The most distinctive feature of this binding site is a tyrosine on an exposed loop, flanked by other aromatic residues, which the starting binder touches from two of its helices at once. The target is a DUF7768 domain-containing protein, where DUF stands for "domain of unknown function". The binder is a minibinder of 66 residues. Every structure and every binding outcome described here was computed, not measured.

Target sequence: MINMAFEHKENEMKSRKLVYTASSKHFAYFKDHVSKFVIEQGYAPVSPWGVPYFMLDTVERNSLRETNNTYVEKADEVWAFGPISDGVLAEVLLAKKSKKPVKFFKIIKSRDIKEISKDEVEFEDGLEKHRNEL

Starting binder sequence: SIIKYLAFLFETLYIGAKHIAENAEDEEDIKEVKDIIKKMKKIYYQLKKLGASPELLEKYKKLIGI

That tyrosine is the target's Tyr29. Around it lie the target's Lys25, His26, Phe27, Ala28 and Phe30. To one side, a strand carrying Ile107, Ile108 and Lys109 leads to Ser110 and Arg111, and to the other are Tyr53, Phe54, Met55, Leu56 and Asp57. So the site mixes greasy, aromatic surface with a positively charged edge.

In the starting model, the binder's helix 1 lies over the aromatic loop. Its Thr12, Leu13 and Ile20 contact Tyr29, while His19 and Asn23 reach the strand. Glu25, Glu28 and Asp29 meet the positive charges, and Glu32 and Ile36 on helix 2 return to Tyr29.

Each step below was built on the template, the best design so far. A design replaced the template only when its predicted affinity was higher.

## Step 1: G16V

The binder's Gly16 sits in helix 1, where it made only light contact with the target's Tyr29 and Phe30. This change put a branched, greasy side chain where there had been none.

Predicted affinity was much lower, and the template stayed as it was. The model no longer settled on a reliable placement for the binder, so there were no new contacts to interpret. A likely reason is size: valine may be too bulky for a spot this close to the target.

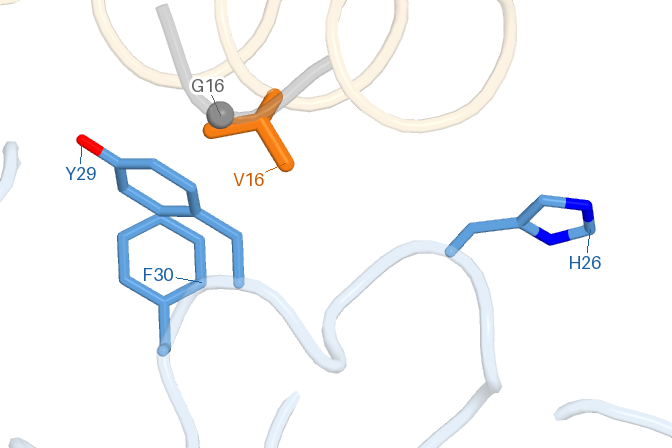
Close-up of G16V, with the old side chain in gray, the new one in orange and the target's His26, Tyr29 and Phe30 in blue. Here and below, any dashes link polar atoms that lie close in one sampled model; the text follows the consensus of the predictions, so the two can differ.

## Step 2: E25M

Glu25 is in the loop between the binder's first two helices, and it formed a salt bridge with the target's Lys109. Methionine is similar in length but has no charge.

Predicted affinity was about the same, so the template did not change. Met25 made no lasting contact with the target, and the binder's Ile20 also lost its contact with Tyr29. Methionine cannot pair with a lysine's charge, yet losing that salt bridge seemed to cost little here.

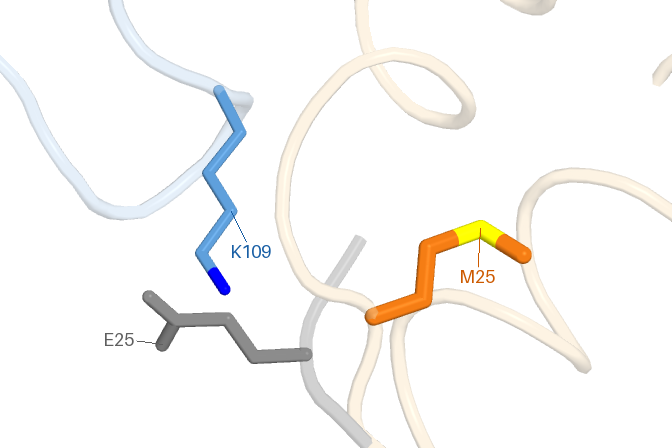
Close-up of E25M beside the target's Lys109.

## Step 3: E25T

The same loop position changed again, still starting from Glu25 and its salt bridge with Lys109. Threonine is shorter, uncharged and polar.

This time predicted affinity was higher, and the design with Thr25 became the template. The salt bridge gave way to a hydrogen bond between Thr25 and Lys109. Threonine's polarity may be what mattered, since it kept a link to the lysine that methionine could not.

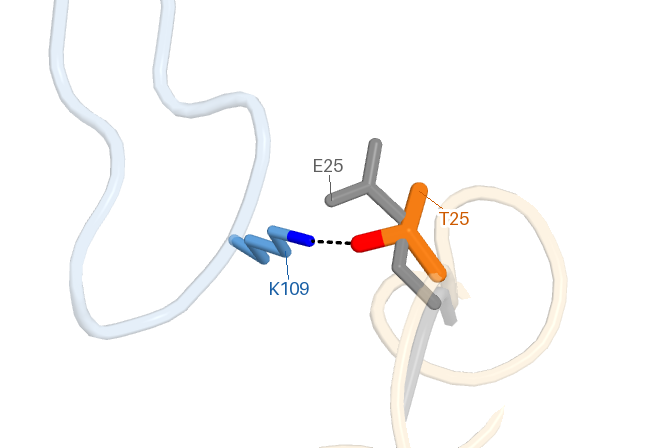
Close-up of E25T beside the target's Lys109.

## Step 4: E28D

Glu28 lies near the start of the binder's helix 2. In the new template it was only just in contact with the target's Arg111. Aspartate keeps the negative charge on a shorter side chain.

Predicted affinity hardly moved, and the template was kept. Asp28 had no stable contact with the target. The shorter side chain probably fell short of Arg111, but the contact it gave up was slight to begin with.

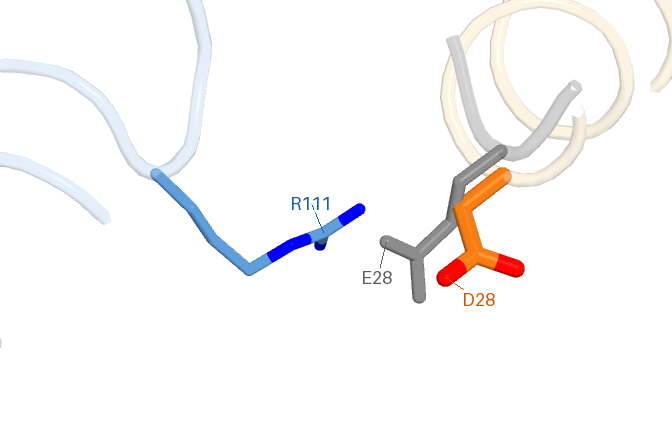
Close-up of E28D beside the target's Arg111.

## Step 5: N23Y

Asn23 is near the end of helix 1, where it rested against the target's Ile108. Tyrosine brings a much larger, aromatic side chain.

The result was a much lower predicted affinity, and Asn23 remained in the template. Tyr23 lay against Lys109 instead of Ile108. The bulk of the ring may have been too much for the space that asparagine had filled.

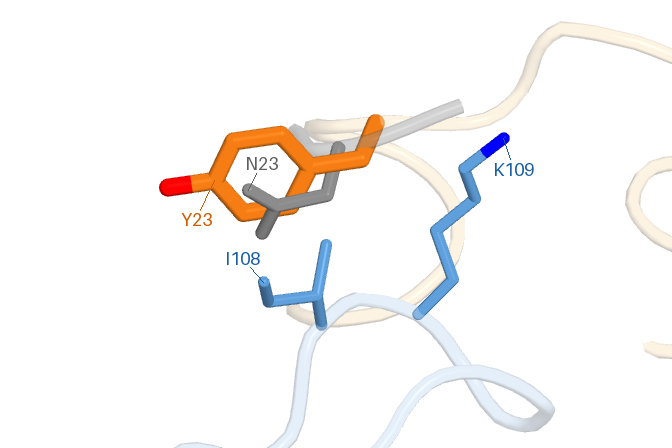
Close-up of N23Y beside the target's Ile108 and Lys109.

## Step 6: F8L and E28Q

Two changes came together. Phe8, in helix 1, had no stable target contact in this template, although it had touched Lys25, Tyr53 and Leu56 in the starting model. Glu28 still had its slight contact with Arg111.

Predicted affinity was about the same, so neither change was carried forward. Leu8 also lacked a stable contact, while Gln28 rested against Arg111 and formed a hydrogen bond with it. Glutamine is polar enough to bond with arginine without a charge, but that gain did not show in the outcome. Because the changes came as a pair, small opposing effects cannot be ruled out.

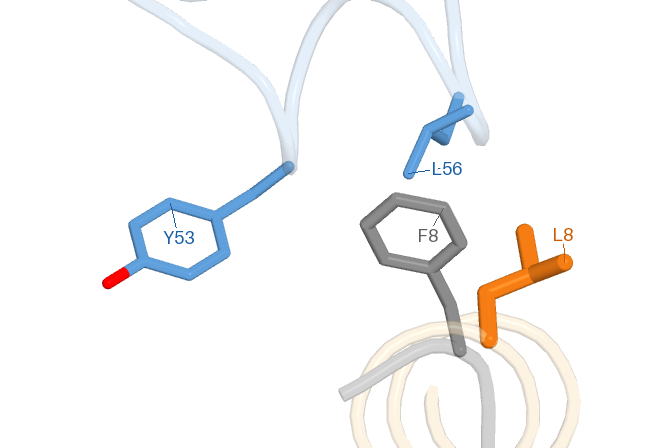
Close-up of F8L beside the target's Tyr53 and Leu56.

## Step 7: E32D

Glu32, in helix 2, was well connected: it had hydrogen bonds to the target's Tyr29 and Ser110 and a salt bridge with Arg111. Aspartate has the same charge but is one carbon shorter.

Predicted affinity was lower, and Glu32 stayed in the template. Asp32 kept the links to Ser110 and Arg111 but lost the one to Tyr29. Elsewhere, the binder's Asn23 gained a hydrogen bond from its backbone to Lys109, and Asp29 gained a salt bridge with Arg111. The shorter reach of aspartate is a plausible reason for the drop, as the gains did not make up for it.

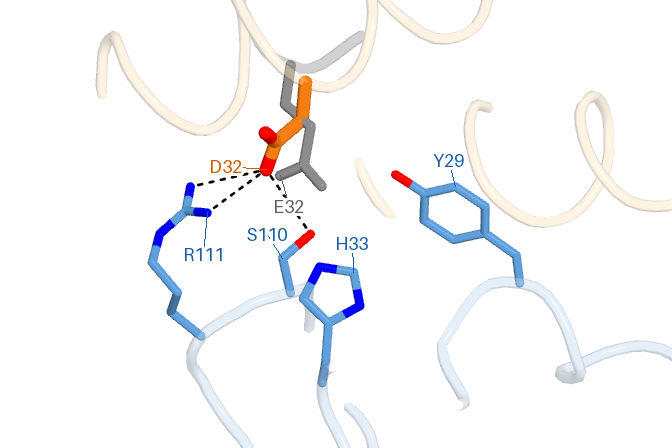
Close-up of E32D beside the target's Tyr29, His33, Ser110 and Arg111.

## Step 8: E28T and I36Q

This pair was on helix 2. Glu28 had its marginal contact with Arg111, and Ile36 sat against the ring of Tyr29.

Predicted affinity was lower, leaving the template in place. Thr28 had no stable target contact, and Gln36 still lay against Tyr29. Swapping a greasy side chain for a polar one beside an aromatic ring may have weakened that contact, but the pair does not show which change was responsible.

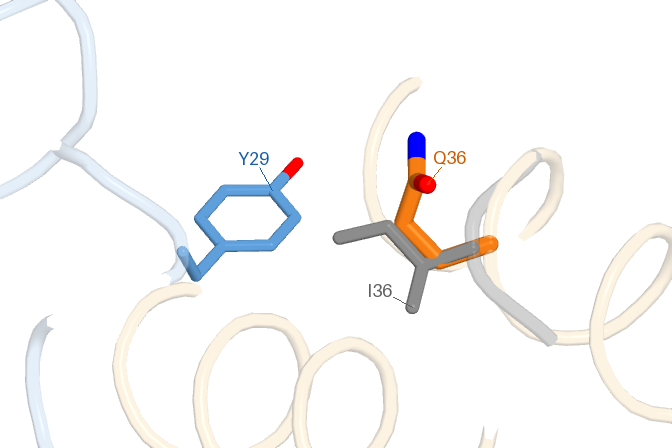
Close-up of I36Q beside the target's Tyr29.

## Step 9: D29W

Asp29, also in helix 2, lay against the target's Lys109 and formed a salt bridge with it. Tryptophan replaces a small, negatively charged side chain with a large, neutral one.

Predicted affinity was much lower, and Asp29 was retained. The model gave no dependable placement for this binder, so its contacts cannot be read. Losing the negative charge opposite a lysine is one likely cause.

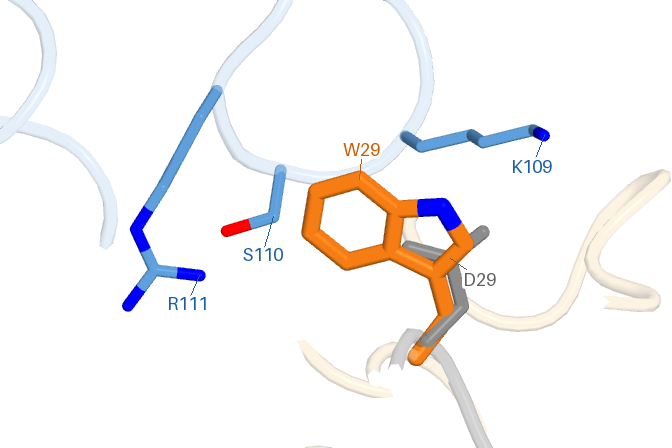
Close-up of D29W beside the target's Lys109, Ser110 and Arg111.

## Step 10: I15W

Ile15 is in helix 1, where it touched the target's His26. Tryptophan is also largely greasy, but it is bigger and aromatic.

Predicted affinity was higher, and Trp15 entered the template alongside Thr25. The new side chain kept the contact with His26 and added one with Lys25. Its larger surface probably let it cover more of the target here.

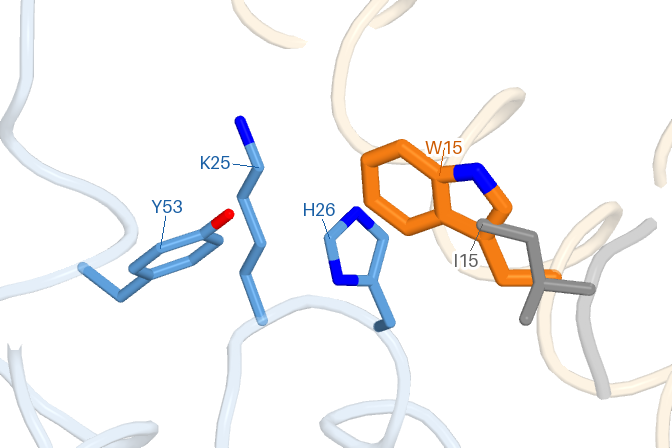
Close-up of I15W beside the target's Lys25, His26 and Tyr53.

## Step 11: T12S

Thr12, one helical turn or so before Trp15, made light contact with the target's Ala28 and Tyr29. Serine differs only by lacking a methyl group.

Predicted affinity was much lower, so Thr12 stayed. Ser12 itself still made light contact with Ala28 and Tyr29, and now with Tyr53 too. The larger shifts were elsewhere in the binder: His19 and Asn23 moved onto Lys109, His19 lost its hydrogen bond to the backbone of Ile108, Asn23 left Ile108, and Ile20 left Tyr29. The contacts at position 12 alone do not explain so large a drop.

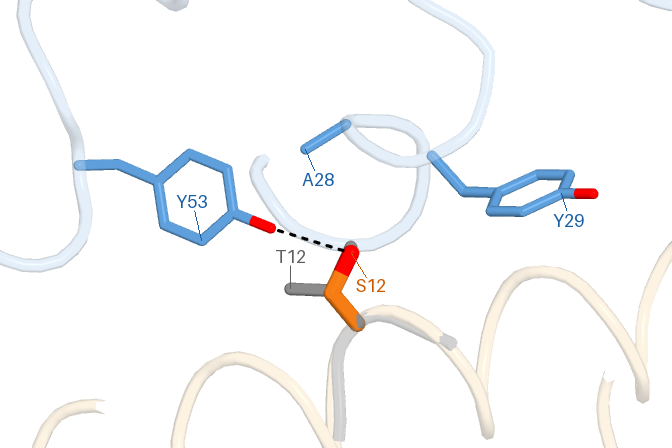
Close-up of T12S beside the target's Ala28, Tyr29 and Tyr53.

## Step 12: L13H and H19L

Both changes were in helix 1. Leu13 lay against Tyr29. His19 touched Phe27 and Phe30, and its side chain formed hydrogen bonds to the backbone of Ile107 and Ile108.

Predicted affinity was higher, and both changes joined the template. His13 kept the contact with Tyr29. Leu19 gave up the hydrogen bonds but now nestled against Phe27, Phe30, Ile107 and Ile108. The binder's Tyr5 also gained contact with Met55, while Ile20 lost Tyr29. A greasy leucine suits those four greasy neighbors, though the gain belongs to the pair and cannot be assigned to either change.

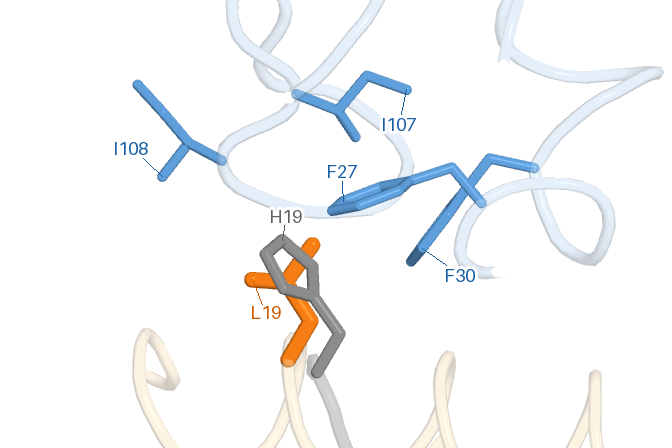
Close-up of H19L beside the target's Phe27, Phe30, Ile107 and Ile108.

## Step 13: P54K

Pro54 is in the binder's helix 3 and had no stable contact with the target. Lysine is longer, flexible and positively charged.

Predicted affinity was about the same, and the template stood. Lys54 did not reach the target either, which probably explains why so large a chemical difference mattered so little.

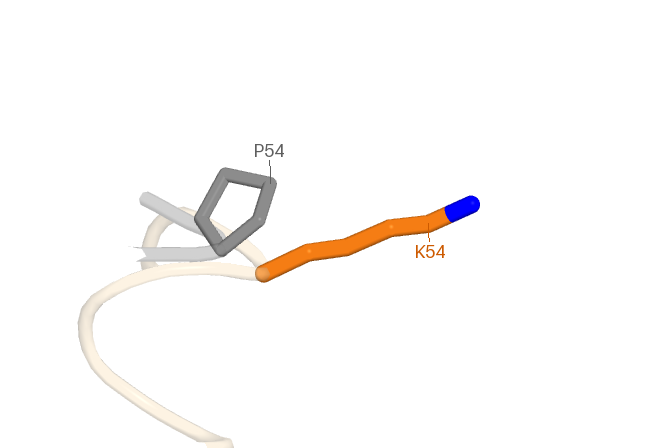
Close-up of P54K, with no target residue close enough to be drawn.

## Step 14: W15T and E27P

Trp15 covered the target's Lys25 and His26. Glu27, in helix 2, had no stable target contact. Both changed at once.

Predicted affinity was lower, and neither change was kept. Thr15 touched Phe27 instead, and Pro27 made no stable contact. The binder's Lys4 also lost Asp57, and Leu19 lost Phe27. Threonine is far smaller than tryptophan and may cover too little surface, but a part played by the proline cannot be excluded.

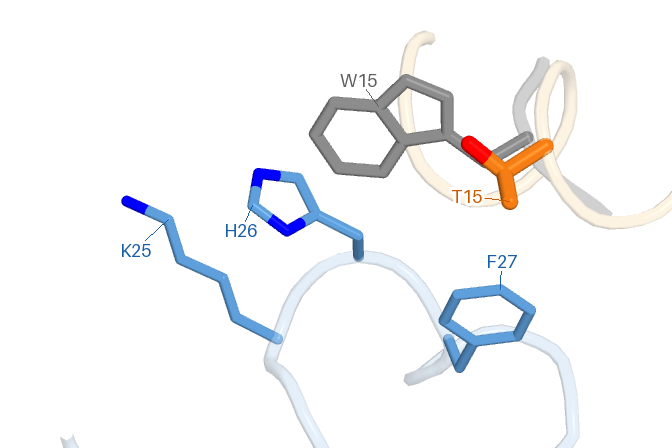
Close-up of W15T beside the target's Lys25, His26 and Phe27.

## Step 15: N23L

Asn23 now both touched Ile108 and, through its side chain, formed a hydrogen bond to that residue's backbone. Leucine is similar in size but not polar.

Predicted affinity was much lower, and Asn23 stayed once more. The model found no trustworthy placement for the binder. Leucine's side chain cannot form hydrogen bonds, which is a likely part of the reason.

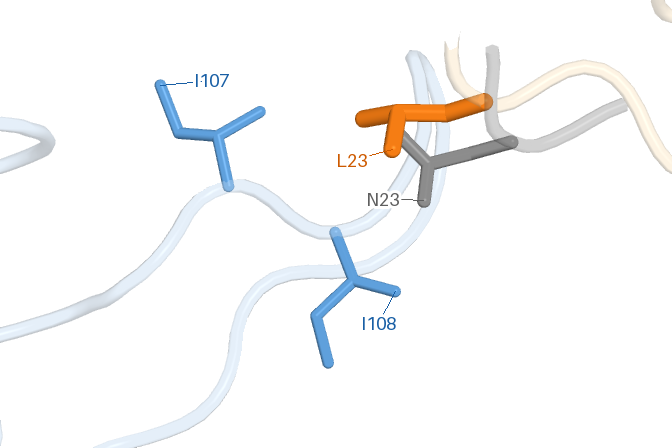
Close-up of N23L beside the target's Ile107 and Ile108.

## Step 16: L19W

Leu19 sat among Phe27, Phe30, Ile107 and Ile108. Tryptophan is also aromatic and largely greasy, but much larger.

Predicted affinity was much lower, and Leu19 held its place. Trp19 still touched Phe27 and Phe30, reached Pro83, and formed a hydrogen bond to the backbone of Ile107, but it no longer lay against the two isoleucines. Other binder contacts went too: Ser1 with Leu56, Phe8 with Lys25, and Asn23's hydrogen bond to Ile108. The side chain was probably too large for this spot.

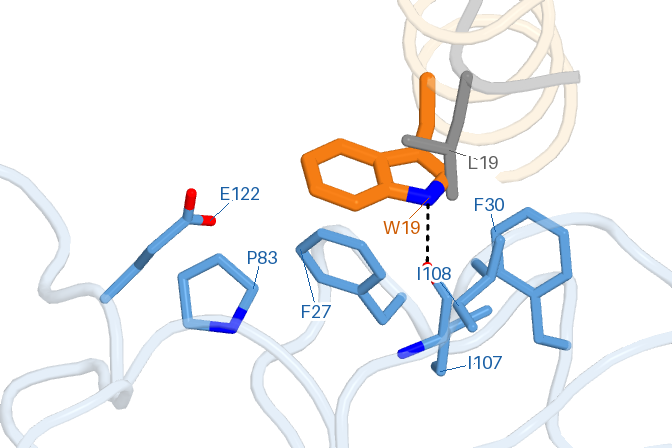
Close-up of L19W beside the target's Phe27, Phe30, Pro83, Ile107, Ile108 and Glu122.

## Step 17: T12S and G16A

Two helix 1 positions seen earlier changed together. Thr12 lightly touched Lys25, Ala28 and Tyr29, and Gly16 did the same with Tyr29 and Phe30.

Predicted affinity was about the same, so the template was unchanged. Ser12 made similarly light contacts, now including His26, and Ala16 sat more firmly against Tyr29 and Phe30. Around them, Ser1, Tyr5 and Phe8 gained contacts with Met55, Pro52 and Ala28, while Lys4 lost Asp57 and Trp15 lost Lys25. Alanine's small size may explain why it was tolerated at position 16. Why serine did not hurt here is unclear, since both its partner and the template differed from step 11.

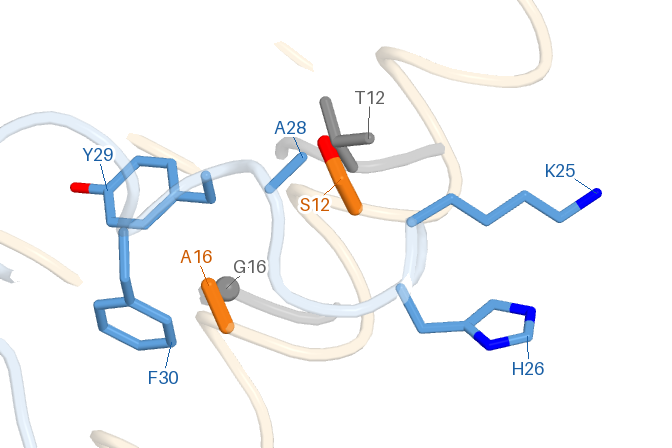
Close-up of T12S and G16A beside the target's Lys25, His26, Ala28, Tyr29 and Phe30.

## Step 18: I2V

Ile2, near the start of helix 1, had no stable target contact. Valine is slightly smaller and equally greasy.

Predicted affinity was about the same, and Ile2 remained. Val2 did not touch the target either. Nearby, Tyr5 gained Tyr53 but lost Met55, Phe8 also lost Met55, and Ser1 lost its backbone hydrogen bond with Leu56. So mild a change, away from the target, would be expected to matter little.

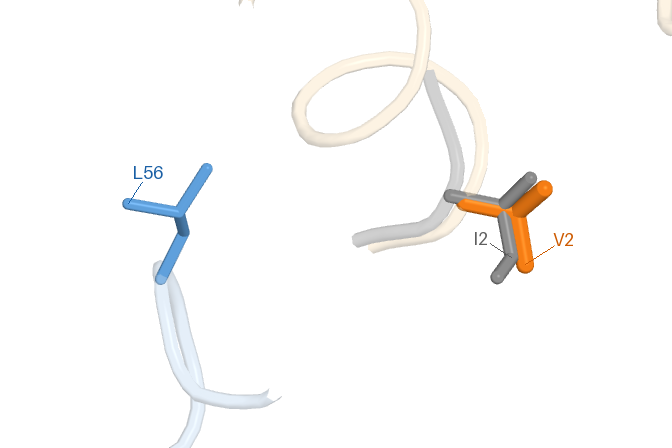
Close-up of I2V beside the target's Leu56.

## The final design

The best design was the template from step 12, which carries E25T, I15W, L13H and H19L. Its predicted affinity was much higher than that of the starting binder, and its modelled interface was confident.

Final binder sequence: SIIKYLAFLFETHYWGAKLIAENATDEEDIKEVKDIIKKMKKIYYQLKKLGASPELLEKYKKLIGI

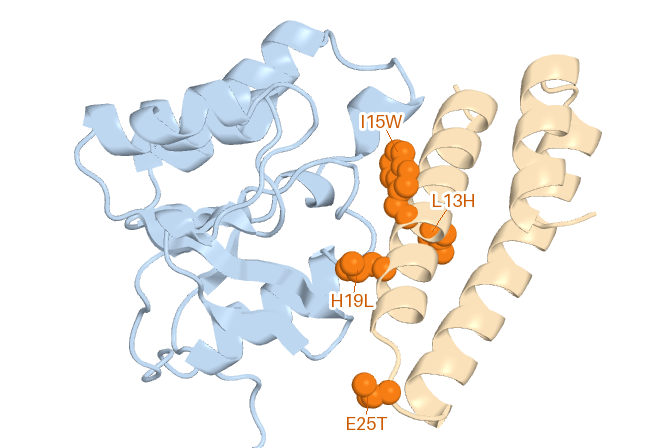
The whole final complex, with the target in pale blue, the binder in pale orange and the side chains that differ from the start as orange spheres.

## What this target wants from a binder

Over the aromatic loop, the predictions favor a close-lying helix with side chains matched in size to each spot. Position 15 favors a broad aromatic such as tryptophan over Lys25 and His26. Position 19 favors a medium, greasy leucine among Phe27, Phe30, Ile107 and Ile108, although its gain came together with L13H; tryptophan there is best avoided. Position 16 should stay small: glycine served well, alanine was tolerated alongside T12S, and valine was not. Threonine is the safer choice at position 12, where serine gave mixed results.

At the strand, asparagine at position 23 looks hard to replace, as both tyrosine and leucine were predicted to be much worse. Position 25 favors a small polar residue such as threonine near Lys109, and the salt bridge from glutamate appears dispensable.

On helix 2, the predictions favor keeping a negative charge at position 29 opposite Lys109, and the full length of glutamate at position 32 to reach Tyr29 as well as Ser110. A greasy residue at position 36 against Tyr29 is a sensible default, though its only test came with a second change. Position 28 seems more forgiving: aspartate made little difference there.

Charge alone is therefore a poor guide to this site. One salt bridge could be lost at little predicted cost, while a side chain of the wrong size in the middle of helix 1 was predicted to be very costly.